Client: The target is Aln2 from Streptomyces: MTTDETTTTDATTITDATTIADATTRNAPKLPSPELYVEVTQFYARQMHRMDGDDFGGFAATFVAGAEFRLAGGTVLTGPEAIEAGARAAAGRFDGAQPRHWFDMMTVEEADDGTVSTSYYATVTVTSAQGAVLVEPTCFVRDTLVRVSGVLRSRSRVIERDDLVVRARTQG

The starting minibinder is: GIKSTELVDAFLKLLKKNMPGEYDPFEVMEIFALFIQALEEIKGEKFDSSKPIKVTDAELEKAFKKAAKRFKELEKKQ

Modelled complex:
């Protein structure tokens, strides 16, 4: 390996346009395989159905040991036990109303070591017994996922709250 | 000692009593994270969900007050 660009180009053999783009630019888009994208979307659907159905243990079990859940204020819950308790505490705010987590506009990128990076918009709707539907403050979320015995698990989640970003702009 | 679910229940009671207002679930989750950190500092040990946690009501109240103070400091940095 002589240089980063030379090694990348020489070592990878040009096989498709995505590979060429990565060798020439750091930010070139890299499409996931259709199979990986489906697997990731199924992972999130199952993970958040558990959360929305009050299966906090099942939700937290989708995180690896030592996983980091970073809240918008910078505070971190570390590991499945803390994440489960935090999810249960957060759900106490719903007071019998039904939350639904909607993850959309998702990008999926797989690193050379197999780590999967995702980013997505997170919207939570809460439906009351009276039928009113409220939208919680929306978030931009960045996760990393890893495989444990071939199965995707969450390693990190970083929450960015849109209302805090907007507030910072209007005050600065 | 108390279990994880009982700890969450105690936290929610303290939240309702001491921080009146409307907090979204992510704010509640963050206050809870600060509460756990404060409680571990007071006890000098990490929580192990496989064992009951030996805590007194006074320790829970102290941990909550520290969490509330820290959370309000975070809000001021916005």
């Amino acid at each position: 390996m002589t240089t980063d660009e030379t090694t990348t180009t020489d070592a990878t053999t040009i096989t498709d346009a995505t590979t060429i783009a990565d060798a020439t630019t750091r930010n070139a888009p890299k499409l996931p395989s259709p199979e990986l994208y489906v697997e990731v979307t199924q992972f999130y659907a199952r993970q958040m159905h558990r959360m929305d159905g009050d299966d906090f243990g099942g939700f937290a079990a989708t995180f690896v040991a030592g996983a980091e859940f970073r809240l918008a204020g910078g505070t971190v819950l570390t590991g499945p036990e803390a994440i489960e308790a935090g999810a249960r505490a957060a759900a106490g705010r719903f007071d019998g109303a039904q939350p639904r987590h909607w993850f959309d506009m998702m990008t999926v990128e797989e690193a050379d070591d197999g780590t999967v990076s995702t980013s997505y918009y997170a919207t939570v709707t809460v439906t009351s017994a009276q039928g009113a539907v409220l939208v919680e403050p929306t978030c931009f979320v960045r996760d990393t996922l890893v495989r444990v015995s071939g199965v995707l698990r969450s390693r990190s989640r970083v929450i960015e709250r849109d209302d805090l970003v907007v507030r910072a702009r209007t005050q600065g | 000692g108390i279990k994880s679910t009982e700890l969450v229940d105690a936290f929610l009671k303290l939240l309702k009593k001491n921080m009146p207002g409307e907090y979204d679930p992510f704010e509640v989750m963050e206050i809870f994270a600060l509460f756990i950190q404060a409680l571990e500092e007071i006890k000098g040990e990490k929580f192990d969900s496989s064992k009951p946690i030996k805590v007194t009501d006074a320790e829970l109240e102290k941990a909550f007050k520290k969490a509330a103070k820290r959370f309000k400091e975070l809000e001021k940095k916005q």

Consultant: All structures and binding outcomes here are computed predictions, and none has been measured.

Client: Binder E30 touches target L71 and hydrogen-bonds to the backbone of G73, G74 and T75 and to the T75 side chain. Is the E30F variant predicted to bind more strongly?

Consultant: No, it is predicted to bind far more weakly. No reliable bound structure emerges; perhaps the rigid ring cannot fit here. The starting design remains the template, the best so far, on which each variant is built.

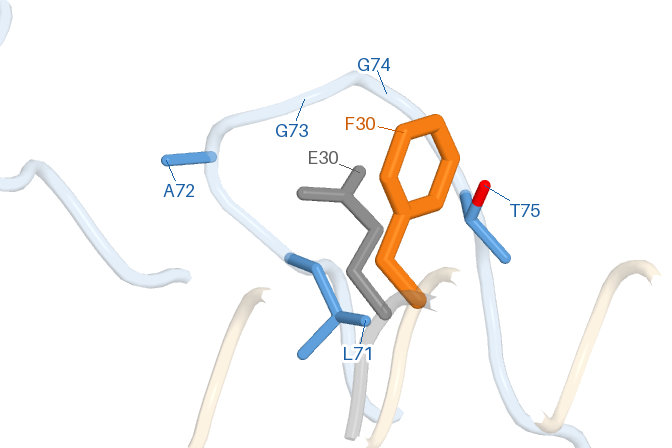
E30F beside target L71 and G73 to T75, with the old side chain gray, the new one orange and target residues blue. Dashes in these pictures mark polar contacts in a single prediction; the text goes by what most predictions agree on, which may be fewer bonds.

Client: In the binder's first helix, V8 rests against target A85, R88 and A89. After V8Y, does the binder attach better?

Consultant: No, it is expected to attach much less well. Its placement becomes uncertain, and tyrosine may be too large to sit against this target helix.

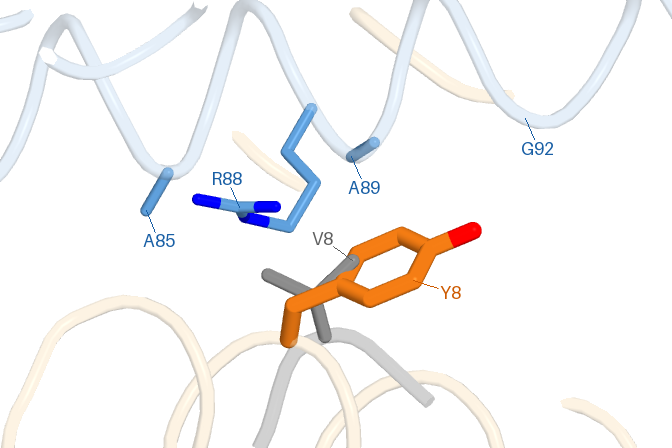
V8Y with target A85, R88 and A89.

Client: Binder A33, in the second helix, contacts target T75 and L77. If we make A33V, do we lose affinity?

Consultant: Yes, predicted affinity falls sharply. Valine touches the same residues, but binder E30 loses its hydrogen bonds to target G74 and T75. The branched side chain probably nudges the helix off this strand.

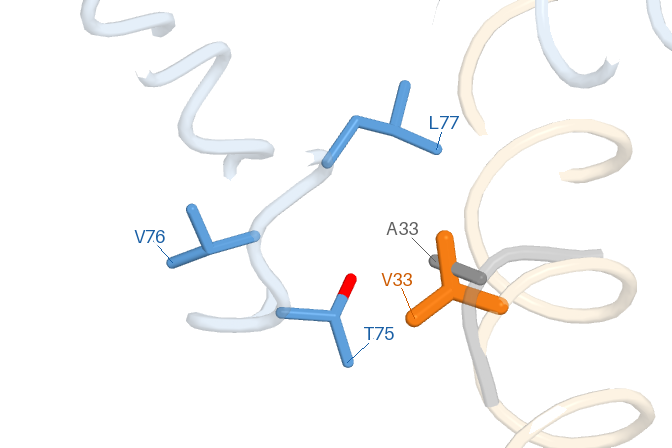
A33V with target T75, V76 and L77.

Client: Is V8E, which puts a charge where valine meets target A85, R88 and A89, likely to make the binder stickier?

Consultant: No, it is predicted to be less sticky. Glutamate forms a salt bridge with target R88 but leaves A89, and binder T5 loses its R88 contact. A compact nonpolar fit seems worth more here than a charge pair.

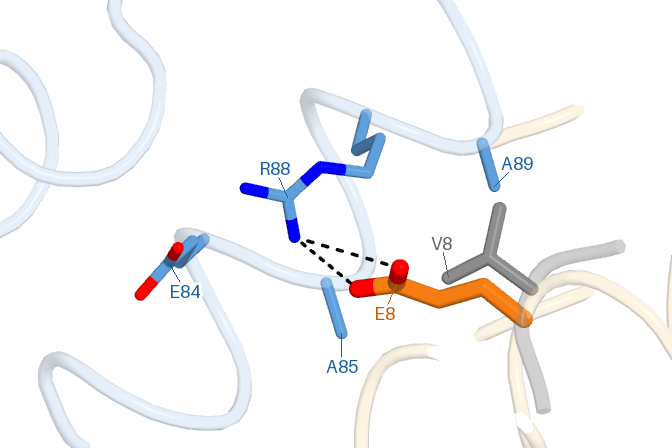
V8E with target E84, A85, R88 and A89.

Client: L74, in the binder's third helix, lies against target G73. Is the L74N variant predicted to bind more strongly?

Consultant: No, it is modelled as weaker. Asparagine only grazes G73, and binder E30 loses its hydrogen bond to target G74. Leucine may help hold that edge of the interface together.

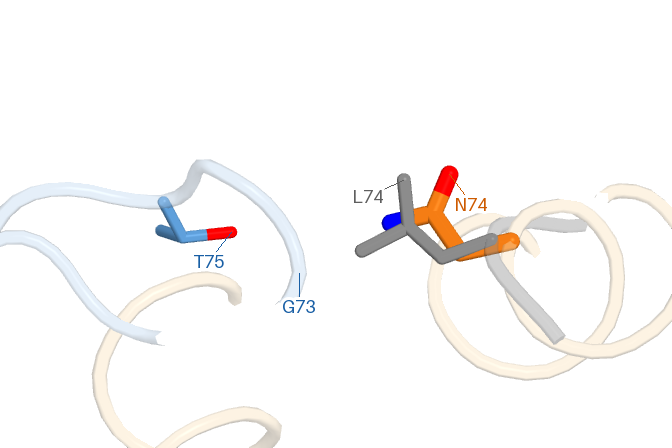
L74N with target G73 and T75.

Client: Binder M29, in the second helix, nestles among target F69, L71, L77 and G86. Does the binder attach better after M29F?

Consultant: No, it is predicted to attach about as before, so the template keeps methionine. Phenylalanine retains those contacts and adds target A90, while binder E30 loses its bond to target G74. This hydrophobic pocket apparently accepts either side chain.

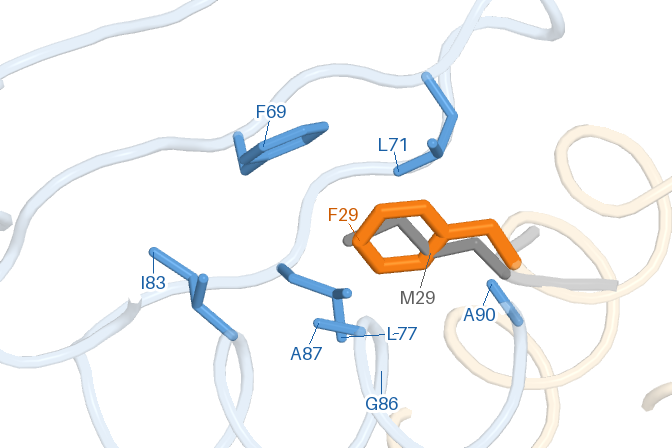
M29F with target F69, L71, L77, G86 and A90.

Client: If we make E30L, giving up glutamate's hydrogen bonds to target G73, G74 and T75, do we lose affinity?

Consultant: No, computed affinity is kept, though without a gain the template stays. Leucine lies against target L71 and T75, and binder F26 picks up target I159 and R161. Nonpolar contact may offset the missing bonds, provided the side chain is less bulky than phenylalanine.

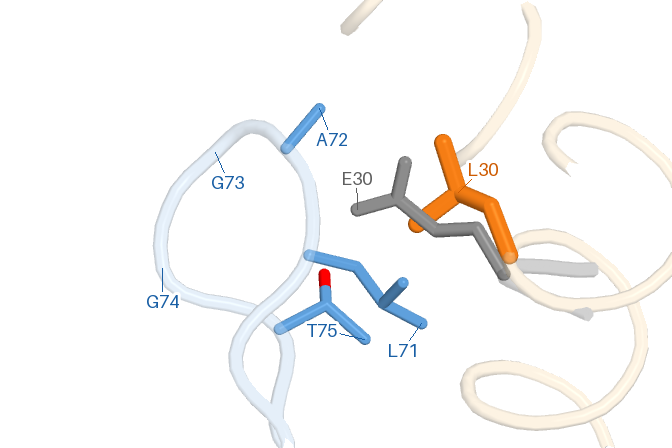
E30L with target L71 and G73 to T75.

Client: L74A shortens the binder leucine that covers target G73. Is that likely to make the binder stickier?

Consultant: No, less sticky is the prediction. Alanine makes no lasting target contact, and binder E30 again loses its bond to target G74. Together with L74N, this suggests that leucine's reach matters.

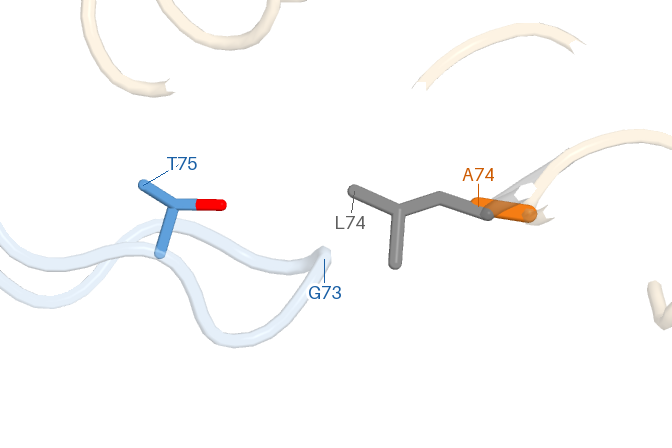
L74A with target G73 and T75.

Client: Binder L34, in the second helix, leans on target T75. Is the L34D variant predicted to bind more strongly?

Consultant: No, predicted binding is far weaker. Aspartate hydrogen-bonds to T75, but binder E30 loses its bonds to the target backbone at G74 and T75. A second negative charge one turn from E30 may unsettle that network, and is probably costly to shield from water.

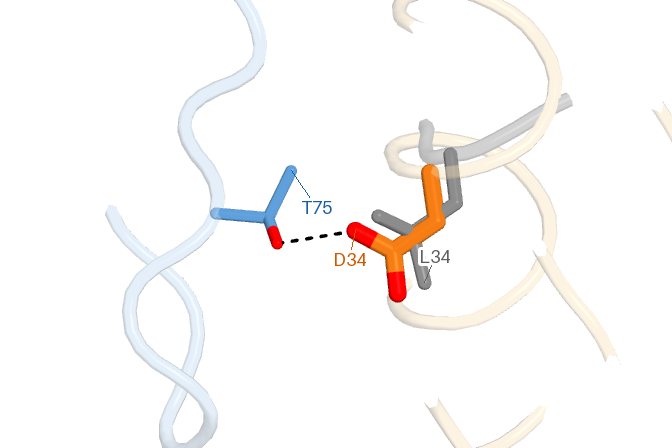
L34D with target T75.

Client: E30D keeps the charge of the glutamate that reaches target L71 and G73 to T75. Does the binder then attach better?

Consultant: No, it is expected to attach less well. Aspartate still hydrogen-bonds to target G73 and the T75 side chain, but loses the other backbone bonds and the L71 contact. Since leucine is tolerated, reach seems more important than charge.

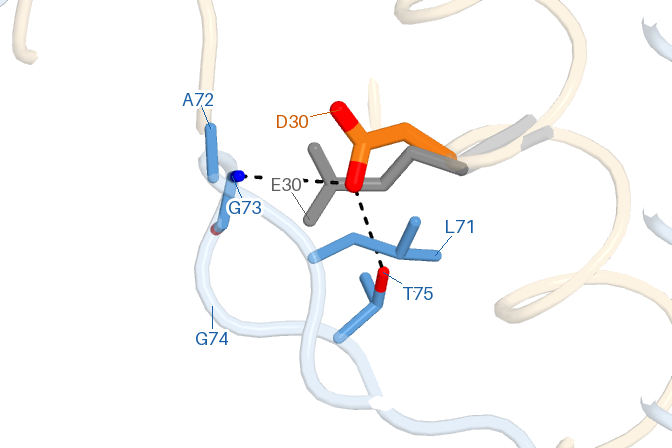
E30D with target L71 and G73 to T75.

Client: If we make A33F, enlarging the alanine that faces target T75 and L77, do we lose affinity?

Consultant: Yes, modelled affinity drops steeply. The ring touches both residues, but binder M29 loses target F69 and binder E30 loses target L71. As with valine, the extra bulk probably wedges the surfaces apart.

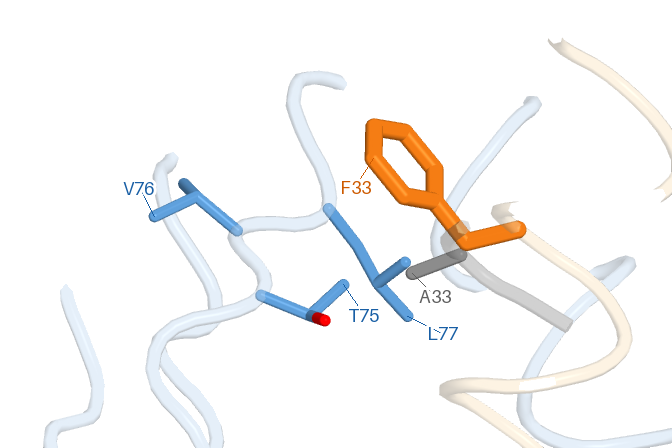
A33F with target T75, V76 and L77.

Client: P25 begins the binder's second helix and touches target A90, F94 and E136. Is P25H likely to make the binder stickier?

Consultant: Yes, it is predicted to be stickier, and this variant becomes the template. Histidine keeps those contacts, reaches target V124, and makes side-chain and backbone hydrogen bonds with E136. Proline has no hydrogen to donate to such bonds, which may explain the gain.

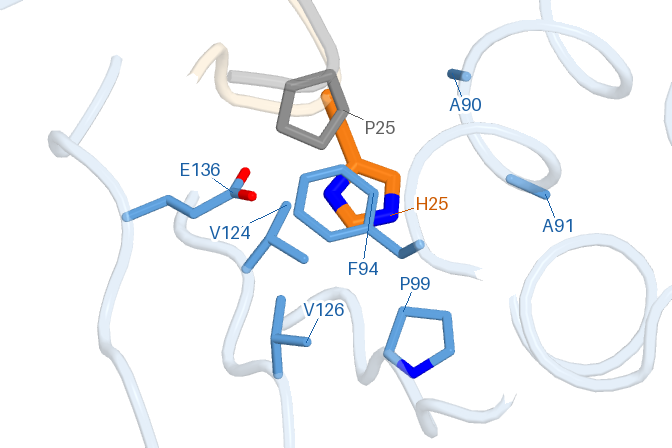
P25H with target A90, F94, V124 and E136.

Client: Binder H25 now contacts target A90, F94, V124 and E136. Is the H25N variant predicted to bind more strongly?

Consultant: No, it is computed to bind more weakly than the new template. Asparagine keeps the backbone bond to target E136 but loses the side-chain bond, along with F94 and V124. It is probably too short to fill the site.

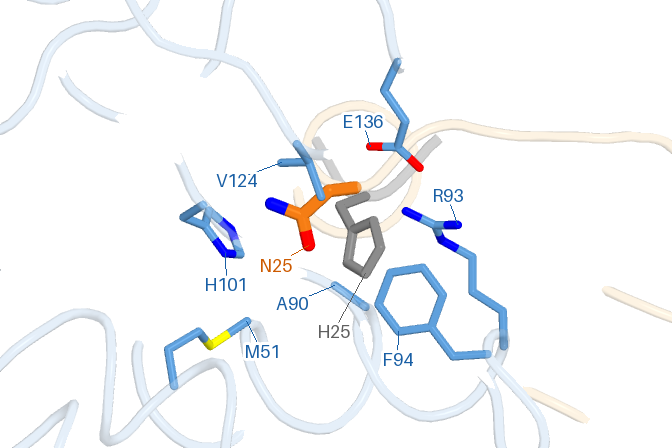
H25N with target A90, F94, V124 and E136.

Client: L34P replaces the binder leucine resting on target T75. Does the binder attach better afterwards?

Consultant: No, it is predicted to attach far less well. Proline still touches T75, but binder E30 loses its bond to target G74. Within a helix, proline breaks backbone hydrogen bonding, so it likely distorts the main binding segment.

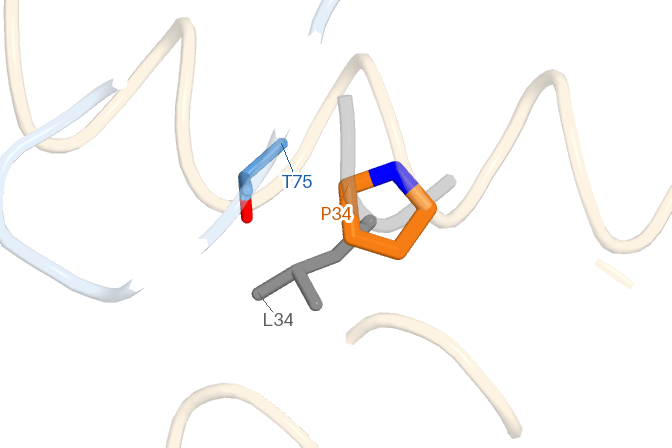
L34P with target T75.

Client: If we make H25E, removing the histidine that meets target A90, F94, V124 and E136, do we lose affinity?

Consultant: No, we gain predicted affinity, and the template takes this substitution. Glutamate gives up target A90, F94 and V124 but keeps the backbone bond to E136, hydrogen-bonds to H101 and forms a salt bridge with R93. Its length and charge seem to suit these polar partners.

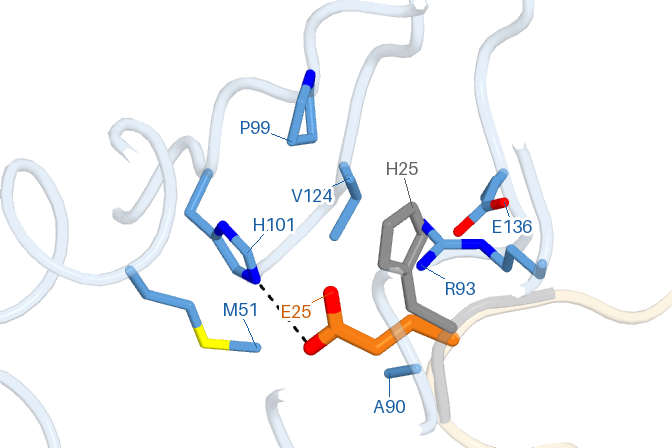
H25E with target R93, H101 and E136.

Client: S49, in a binder loop, only brushes target E81 in this template. Is S49L likely to make the binder stickier?

Consultant: Yes, it is expected to be stickier, and S49L joins the template. Leucine settles against target E81 and A82, probably extending the nonpolar contact along that helix. Binder E25 loses its salt bridge to target R93, so that pairing appears dispensable.

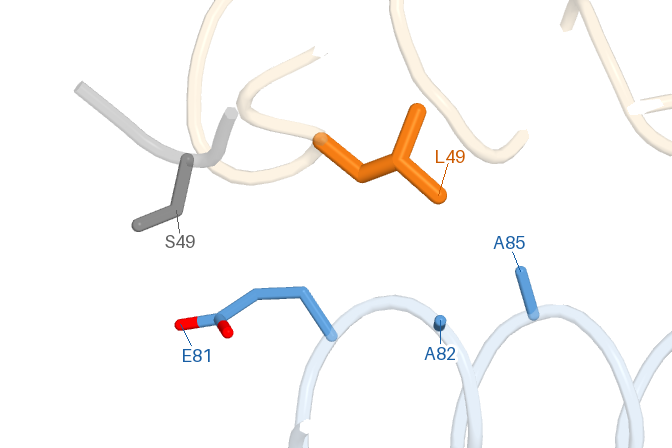
S49L with target E81, A82 and A85, the old binder laid onto the new pose.

Client: Binder Y23, in the loop before the second helix, makes glancing contact with target R93 and E136. Is the Y23W variant predicted to bind more strongly?

Consultant: No, predicted binding is comparable, and the template keeps tyrosine. Tryptophan only skims the same residues, so the larger ring probably has little to grip.

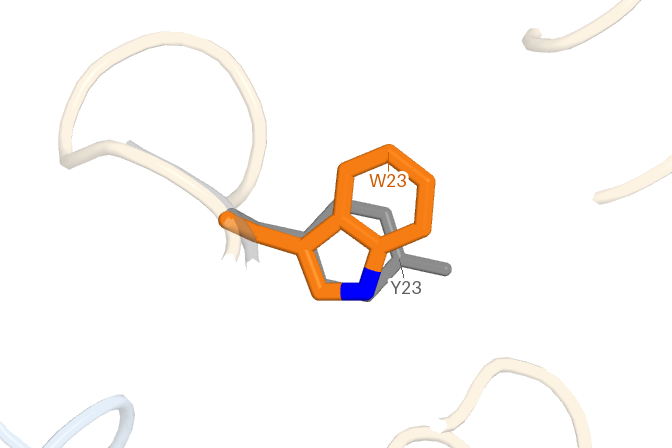
Y23W, with no target residue close enough to be drawn.

Client: Which design ranks best overall?

Consultant: The one carrying P25E+S49L, which is predicted to bind far better than the start and has a confidently modelled interface: GIKSTELVDAFLKLLKKNMPGEYDEFEVMEIFALFIQALEEIKGEKFDLSKPIKVTDAELEKAFKKAAKRFKELEKKQ

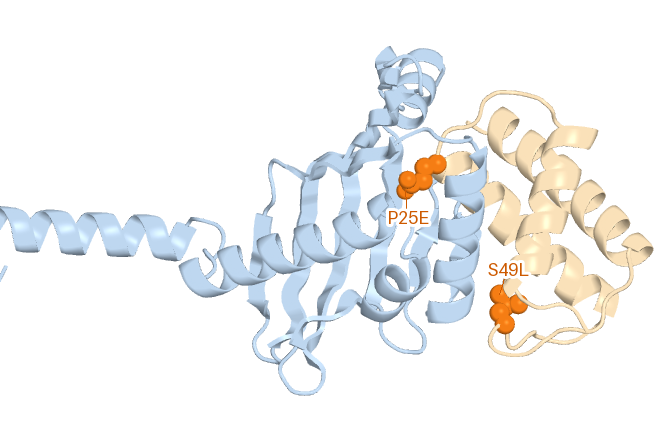
The final complex, with the target pale blue, the binder pale orange and the side chains of P25E+S49L as orange spheres.

Client: What does this target want from a binder?

Consultant: The predictions favor a closely seated second helix with a hydrophobic face. Binder F26 and M29 meet target F69 and L71, and phenylalanine serves about equally at 29. Binder V28 and F32 cover the target helix around A89, and binder E27 pairs with target R161, though no variant tests these three or F26.

Along the target strand from G73 to L77, fit seems decisive. The predictions favor glutamate or leucine at binder position 30, little alanine at 33, and leucines at 34 and 74. Elsewhere they favor compact valine at 8, glutamate at 25 to hydrogen-bond with target H101 and E136, and leucine at 49 against target E81 and A82.

On the binder, they disfavor aromatic rings at 8 and 30, added bulk at 33, negative charge at 8 and 34, proline at 34, and shorter side chains at 25, 30 and 74. A new salt bridge or hydrogen bond does not appear to pay when it disturbs the contacts around it.